The target, a winged helix-turn-helix transcriptional regulator from Methanocorpusculaceae: MHPAHPSRKSGQNNQRVSALPNLITAYLQENPGAQLYKIVEAVSASRGAVTYQLRTMTAKGVIKVHEETGCRRYYLHSFEYAKDTAVLQIFLENETKSDIIDNLQKTPGLSRKELAARIGIPENTLYRHIAALSDAGILKRKRDGHRWLYTIAEKTETELQ

The starting binder, a 124-residue nanobody (VHH): QVQLQESGGGLVQAGESLRLSCAASGGIFSFYNMGWFRQAPGKEREFVASISRSGSTEYAMDFVKGRFTISRDNSKNTLYLQMNSLKPEDTAVYYCAAYIGSRGLNNPEQYYYWGQGTQVTVSS

In silico complex, binder last:
Amino acid sequence: MHPAHPSRKSGQNNQRVSALPNLITAYLQENPGAQLYKIVEAVSASRGAVTYQLRTMTAKGVIKVHEETGCRRYYLHSFEYAKDTAVLQIFLENETKSDIIDNLQKTPGLSRKELAARIGIPENTLYRHIAALSDAGILKRKRDGHRWLYTIAEKTETELQ
Amino acid sequence: QVQLQESGGGLVQAGESLRLSCAASGGIFSFYNMGWFRQAPGKEREFVASISRSGSTEYAMDFVKGRFTISRDNSKNTLYLQMNSLKPEDTAVYYCAAYIGSRGLNNPEQYYYWGQGTQVTVSS
């Protein structure tokens, strides 16, 4: 599984902690703008260990943080930080994510169920993609009765136009 | 707003070659899948070729059959169509188009932005 995994490390959290910078780096390469809780879920480590590692990596200049309205989003430092442009480029390479963005550009304010039907995939599969786009600040949501309606965030809309 | 402008059309004789260009401005060119479509007088607009944002290409098999090559240069925000061995039946207005989704690159209904078109006339 781990091509350069330090195979000799084991026991309590030592092997996970020593591999955390690489796991976090790999995750942020494919999910720029991720929030803490998503990183914790992805690397299967304690929230405290990930938080400490993120602070250490930030201090060393390996990653950077963007905070907006109390929401912290993490990026690799090498990431060209022109706001959402490089994030959007990466997400558009995913067929499902590009189809979500396309459908919302054509018809703002669709629910998760409506998007799933238009794209032709299961709603629970779509959920992960919507979550990733929302965490990156590409999508917004608004309550409409018992459901959420999604739109493209204003800054992303400007870049698409 | 993304704006597309075709150029390079004109009058040529059968068997000659022509290269169409499509300059994009506004938006970020690398976000878009691009396509070429054509419309002869009295006919429906038809698919010619497409190139995805990642560089994957598709061609209309019936009439292009190895004669046309689509390409893009993201550093110049330009889409190209190289047309070789032109025939009188290639006479049409050629349009470039763009959209973001991944499905139906050969379907004109998917394309959100369109150029004004450039006339290609092939005489016998």

The site comprised helical target residues between T85 and K106, together with the C-terminal E159, L160 and Q161. In the starting binder, CDR1 reached T85, L88, Q89, L92 and the C-terminus, CDR2 met L92, and CDR3 contacted E95, S98, D99, K106 and L160. Numbering is sequential along each chain and follows no antibody scheme. All structures and outcomes below were computed, and none was measured in an experiment. Each variant was built on and compared with the current lead, initially the starting binder.

## Variant 1: R103Y

After R103Y, the binder was predicted to bind more loosely. In CDR3, R103 had rested against target D99 and formed a salt bridge with it. The variant could not be placed reliably, but tyrosine lacks a positive charge, so loss of that pairing was a plausible cause.

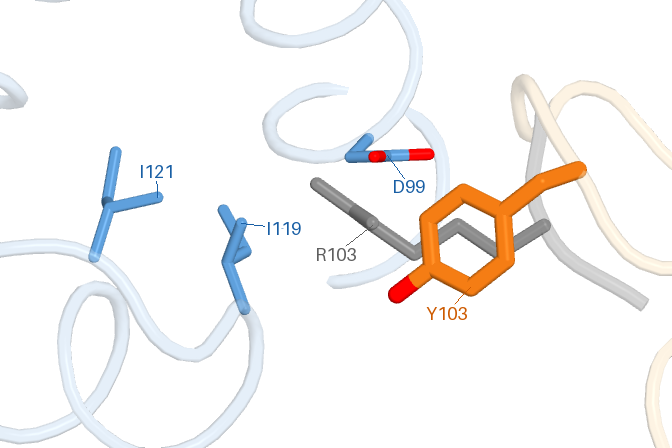
R103Y with target D99, I119 and I121, showing the old side chain in gray, the new one in orange and target residues in blue. Dashes in these pictures mark polar contacts in a single prediction; the text follows the consensus of the predictions, so the two can differ.

## Variant 2: F31K

F31K was predicted to be strongly affinity-reducing. F31, in CDR1, had lain against a largely nonpolar patch of target T85, L88, Q89, L92 and L160. No dependable binding mode emerged with lysine, probably because it replaced a broad ring with a charge that is costly to bury among leucines.

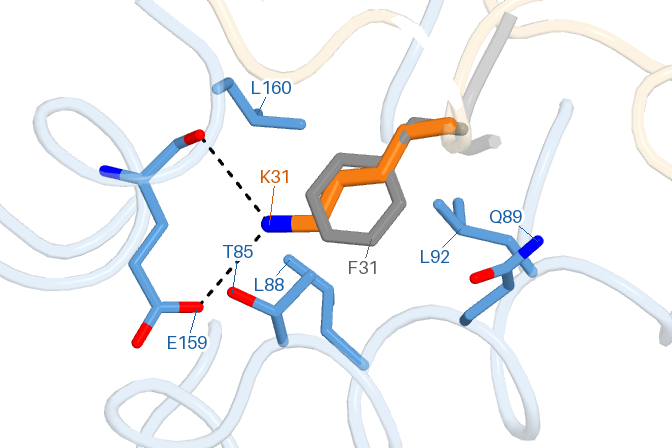
F31K with target T85, L88, Q89, L92, E159 and L160.

## Variant 3: Y112L

With Y112L, the computed affinity for the target rose. The CDR3 tyrosine had only grazed target Q105, whereas leucine packed against Q105 and K106, perhaps fitting their aliphatic stems better than the larger ring. Elsewhere, binder Y32 and R53 gained hydrogen bonds to target Q105 and S98, respectively, and binder I100 met target D102, while the backbone of binder S30 lost its bond to Q89. This variant became the current lead.

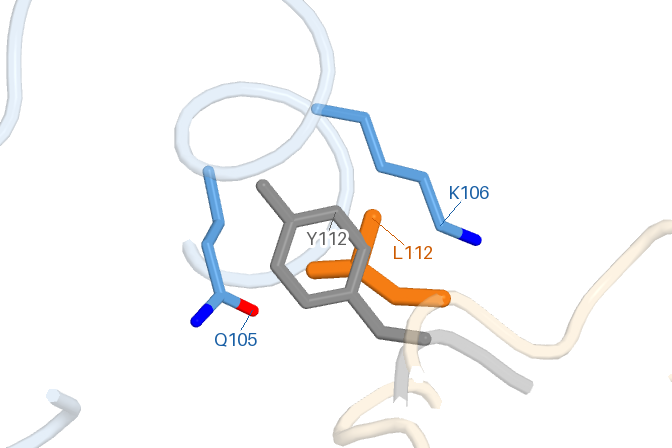
Y112L beside target Q105 and K106.

## Variant 4: G101T

After G101T, the binder was expected to bind far more loosely. G101, in CDR3, had made only glancing contact with target S98, D99 and D102, and the variant had no well-defined placement. Glycine may have let the loop lie close to the helix, or adopt a backbone shape unfavorable for threonine.

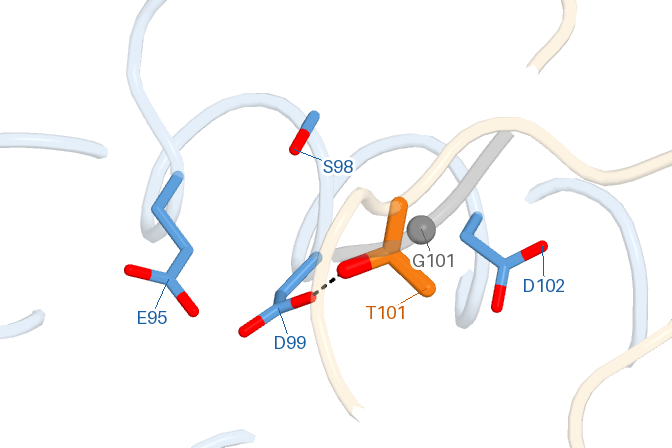
G101T with target E95, S98, D99 and D102.

## Variant 5: F31Y, G101I and S102I

Together, F31Y, G101I and S102I were predicted to be strongly affinity-reducing. In the current lead, F31 covered the target's leucine patch, and S102, next to G101, touched target E95 and hydrogen-bonded to S98 and, through its own backbone, D99. The new complex was too uncertain to interpret. Adjacent isoleucines may have crowded the helix while removing the serine hydroxyl, but this variant could not separate the mutations.

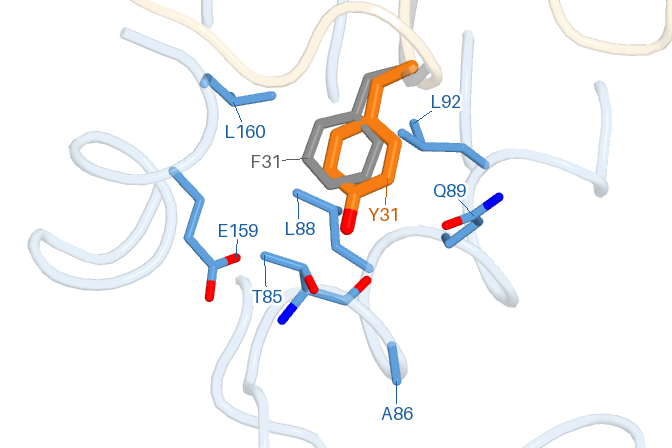
F31Y, with the variant laid onto the earlier design's pose, near target T85, L88, Q89, L92, E159 and L160.

## Variant 6: G27S

With G27S, the modelled affinity stayed about where it was. The CDR1 glycine had shared a backbone hydrogen bond with target Q161; serine instead bonded to the backbones of E159 and L160 and leaned on Q161. Binder S30 regained its backbone bond to Q89, binder S102 exchanged a bond to S98 for one to D99, and binder R103 lost its packing against D99. Gains and losses apparently balanced, and G27S was not kept.

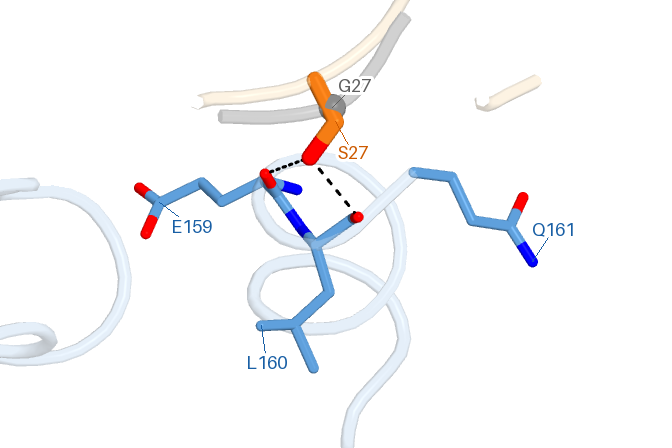
G27S beside target E159, L160 and Q161.

## Variant 7: S30T, I100T and S102R

After S30T, I100T and S102R, predicted binding was much looser. Binder S30 had only brushed target Q89, but I100 had packed against target L92, D102 and L160, and S102 had bonded to S98 and D99. No trustworthy arrangement was obtained. Added polarity at position 100 or added bulk at 102 could have contributed, although no mutation was tested alone.

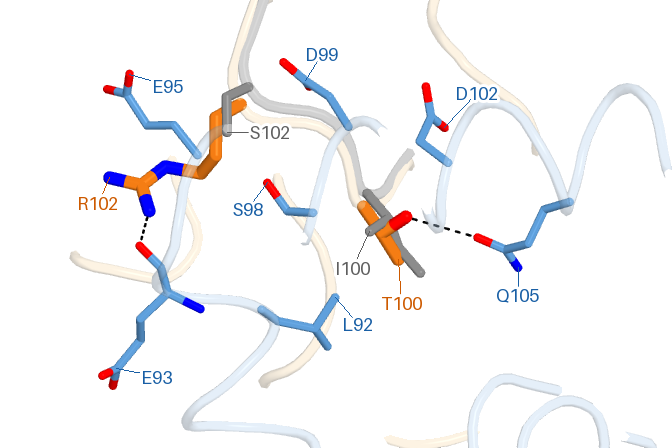
S102R and I100T with target L92, E93, E95, S98, D99, D102 and Q105.

## Variant 8: F31Y

F31Y alone was predicted to be roughly affinity-neutral. Tyrosine preserved the ring's contacts with target L88, Q89, L92, E159 and L160, and added packing against T85 and a hydrogen bond to E159. That bond may only have repaid the cost of removing water from the hydroxyl. The mutation was not carried forward, but it pointed to G101I, S102I or both as the likely problem in variant 5.

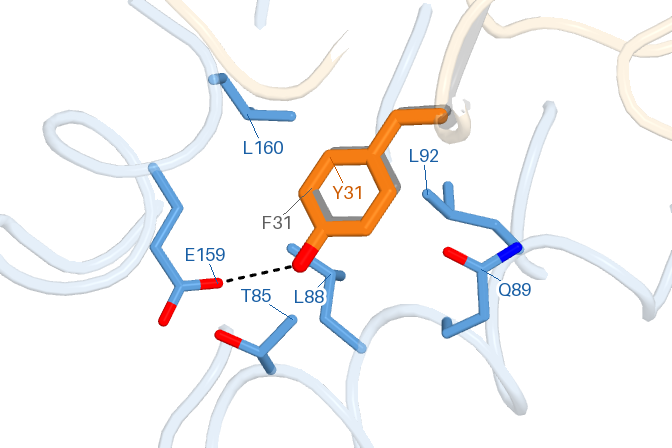
F31Y with target T85, L88, Q89, L92, E159 and L160.

## Variant 9: Y32F, Y99N and G101P

With Y32F, Y99N and G101P, the computed affinity fell sharply. Y32, in CDR1, had hydrogen-bonded to target Q105 and the backbone of L160, whereas binder Y99 and G101 had touched the target only lightly. The variant's position was unresolved. Phenylalanine lacks the bonding hydroxyl and proline constrains the backbone, so either might have been responsible, and a contribution from Y99N could not be excluded.

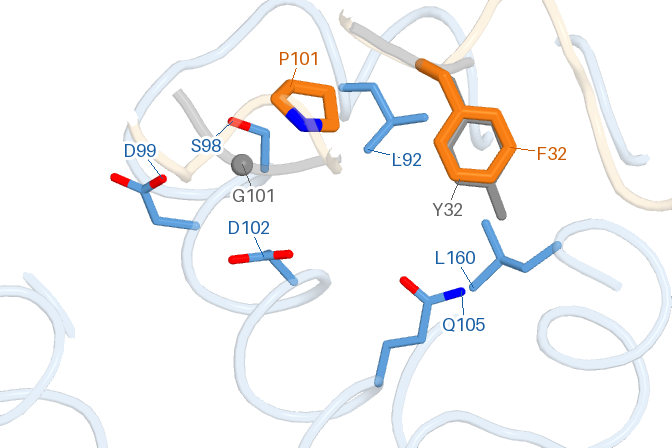
G101P and Y32F, with the variant laid onto the earlier design's pose, near target L92, S98, D99, D102, Q105 and L160.

## Variant 10: Y32E

The prediction for Y32E was strongly affinity-reducing. No reliable complex showed what became of the tyrosine's bonds to target Q105 and L160. Glutamate is shorter, has no ring and normally cannot donate a side-chain hydrogen bond, so it probably could not link those residues.

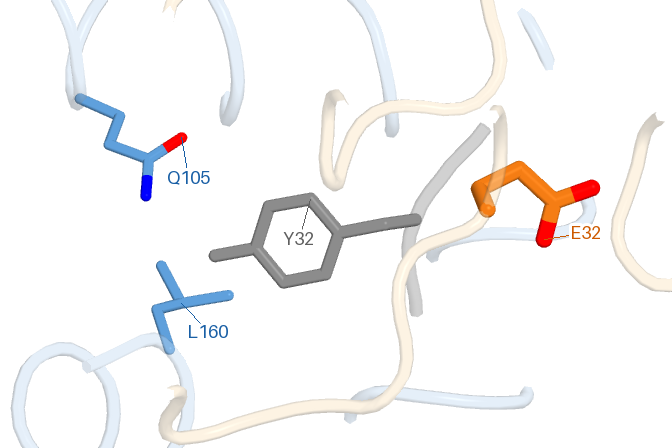
Y32E, with the variant laid onto the earlier design's pose, beside target Q105 and L160.

## Variant 11: I28T

After I28T, the binder was predicted to bind more tightly. The CDR1 isoleucine had simply rested on target E159, whereas threonine hydrogen-bonded to that residue's backbone through both its own backbone and its side chain. A small polar residue seemed better suited to this accessible main chain. Binder S30 regained its backbone bond to Q89, and binder S102 added bonds to D99 and the E95 backbone; binder G27 lost its bond to Q161, and R103 its packing against D99. The current lead now carried I28T and Y112L.

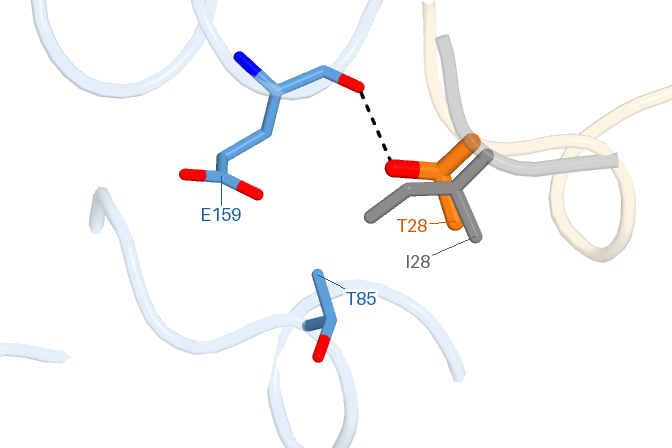
I28T beside target T85 and E159.

## Variant 12: Y32P

With Y32P, the expected affinity dropped steeply. Proline has no hydroxyl to maintain the bonds to target Q105 and the L160 backbone, and it may also have distorted CDR1 beside F31. The variant's contacts could not be established.

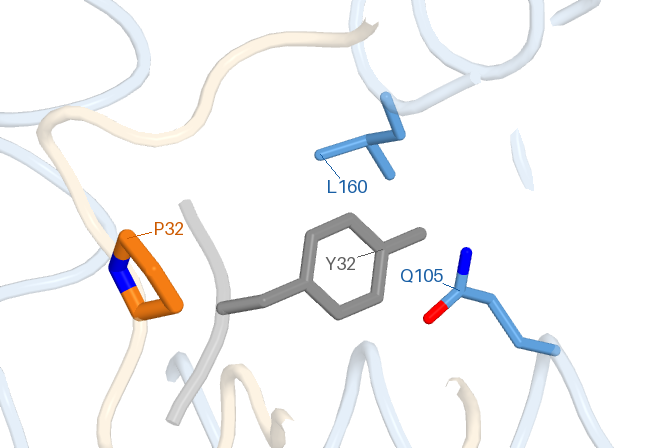
Y32P beside target Q105 and L160.

## Variant 13: R53I

After R53I, modelled binding was far looser. In CDR2, R53 had packed against target L92 and hydrogen-bonded to its backbone and to S98. Isoleucine touched L92 and E93 but made neither bond, suggesting that nonpolar contact could not replace arginine's reach and donor groups. Binder Y32 also lost its bond to Q105, S102 its bond to E95, and L112 its packing against K106. Bonds gained from binder G27 to Q161 and Q110 to K106 did not compensate.

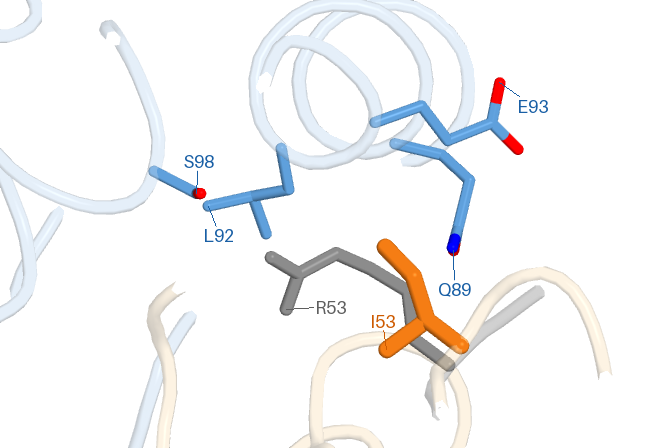
R53I with target Q89, L92, E93 and S98.

## Variant 14: G26S, Y99F and I100V

Jointly, G26S, Y99F and I100V were predicted to be affinity-enhancing. G26, in CDR1, had lacked a stable contact, while serine hydrogen-bonded to the backbone of target Q161. In CDR3, F99 remained as marginal to target D102 and K106 as tyrosine had been, and the smaller, still nonpolar V100 kept contact with I101 and D102 while exchanging L160 for L92. Bonds from binder S102 to E95 and Y113 to Q105 were lost. The new serine bond or the altered packing may have helped, but neither was isolated. All three mutations entered the current lead.

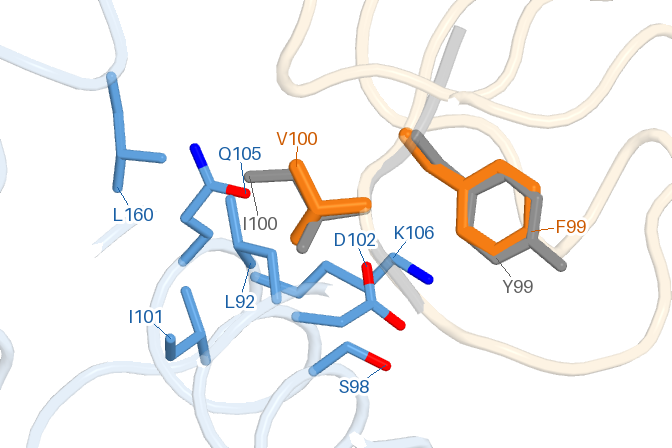
I100V and Y99F with target L92, S98, I101, D102, Q105, K106 and L160.

## Variant 15: G101V

With G101V, the predicted affinity fell greatly. Glycine had still only skimmed target S98, D99 and D102, and valine gave no credible binding mode. As with threonine, a branched side chain appeared incompatible with the available space or the loop's shape, regardless of polarity. The mutation was discarded.

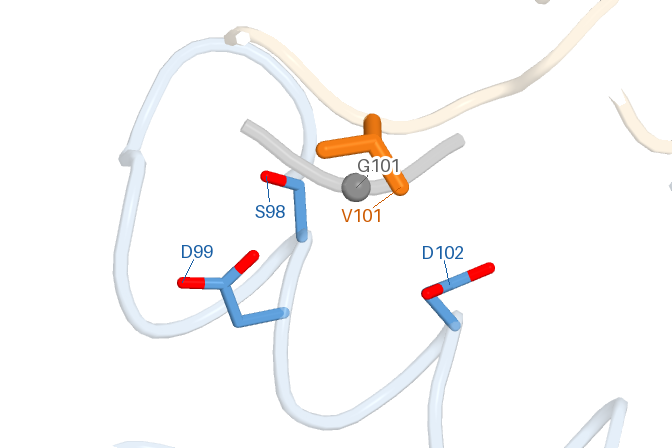
G101V with target S98, D99 and D102.

## The final design and the target's preferences

Variant 14 was the best design overall. It carried G26S, I28T, Y99F, I100V and Y112L, had a confidently modelled interface, and was predicted to bind far more tightly than the starting binder.

Its sequence: QVQLQESGGGLVQAGESLRLSCAASSGTFSFYNMGWFRQAPGKEREFVASISRSGSTEYAMDFVKGRFTISRDNSKNTLYLQMNSLKPEDTAVYYCAAFVGSRGLNNPEQYLYWGQGTQVTVSS

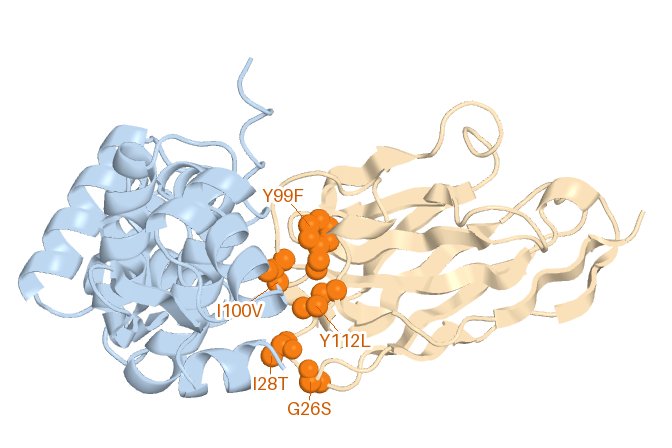
The whole final complex, with the target in pale blue, the binder in pale orange and side chains that differ from the start as orange spheres.

At the center of the interface, the predictions favored an aromatic ring, phenylalanine or tyrosine, at binder position 31 over target L88, L92 and L160. They also favored tyrosine at 32, linking target Q105 to the L160 backbone, and arginine at 53, reaching the L92 backbone. In CDR3, the preferred arrangement was glycine at 101 and arginine at 103, paired with target D99. A nonpolar residue at 100 and serine at 102 belonged to that arrangement, although both positions were varied only in combinations.

Predicted gains came mostly at the edges: leucine at binder position 112 against target Q105 and K106, and a small hydroxyl-bearing residue at 28, and possibly 26, bonding to the target's C-terminal backbone. The predictions argued against lysine at 31, glutamate or proline at 32, isoleucine at 53 and tyrosine at 103. Every variant that replaced G101 also fared far worse, so its sparse contacts were no sign of room for a larger residue.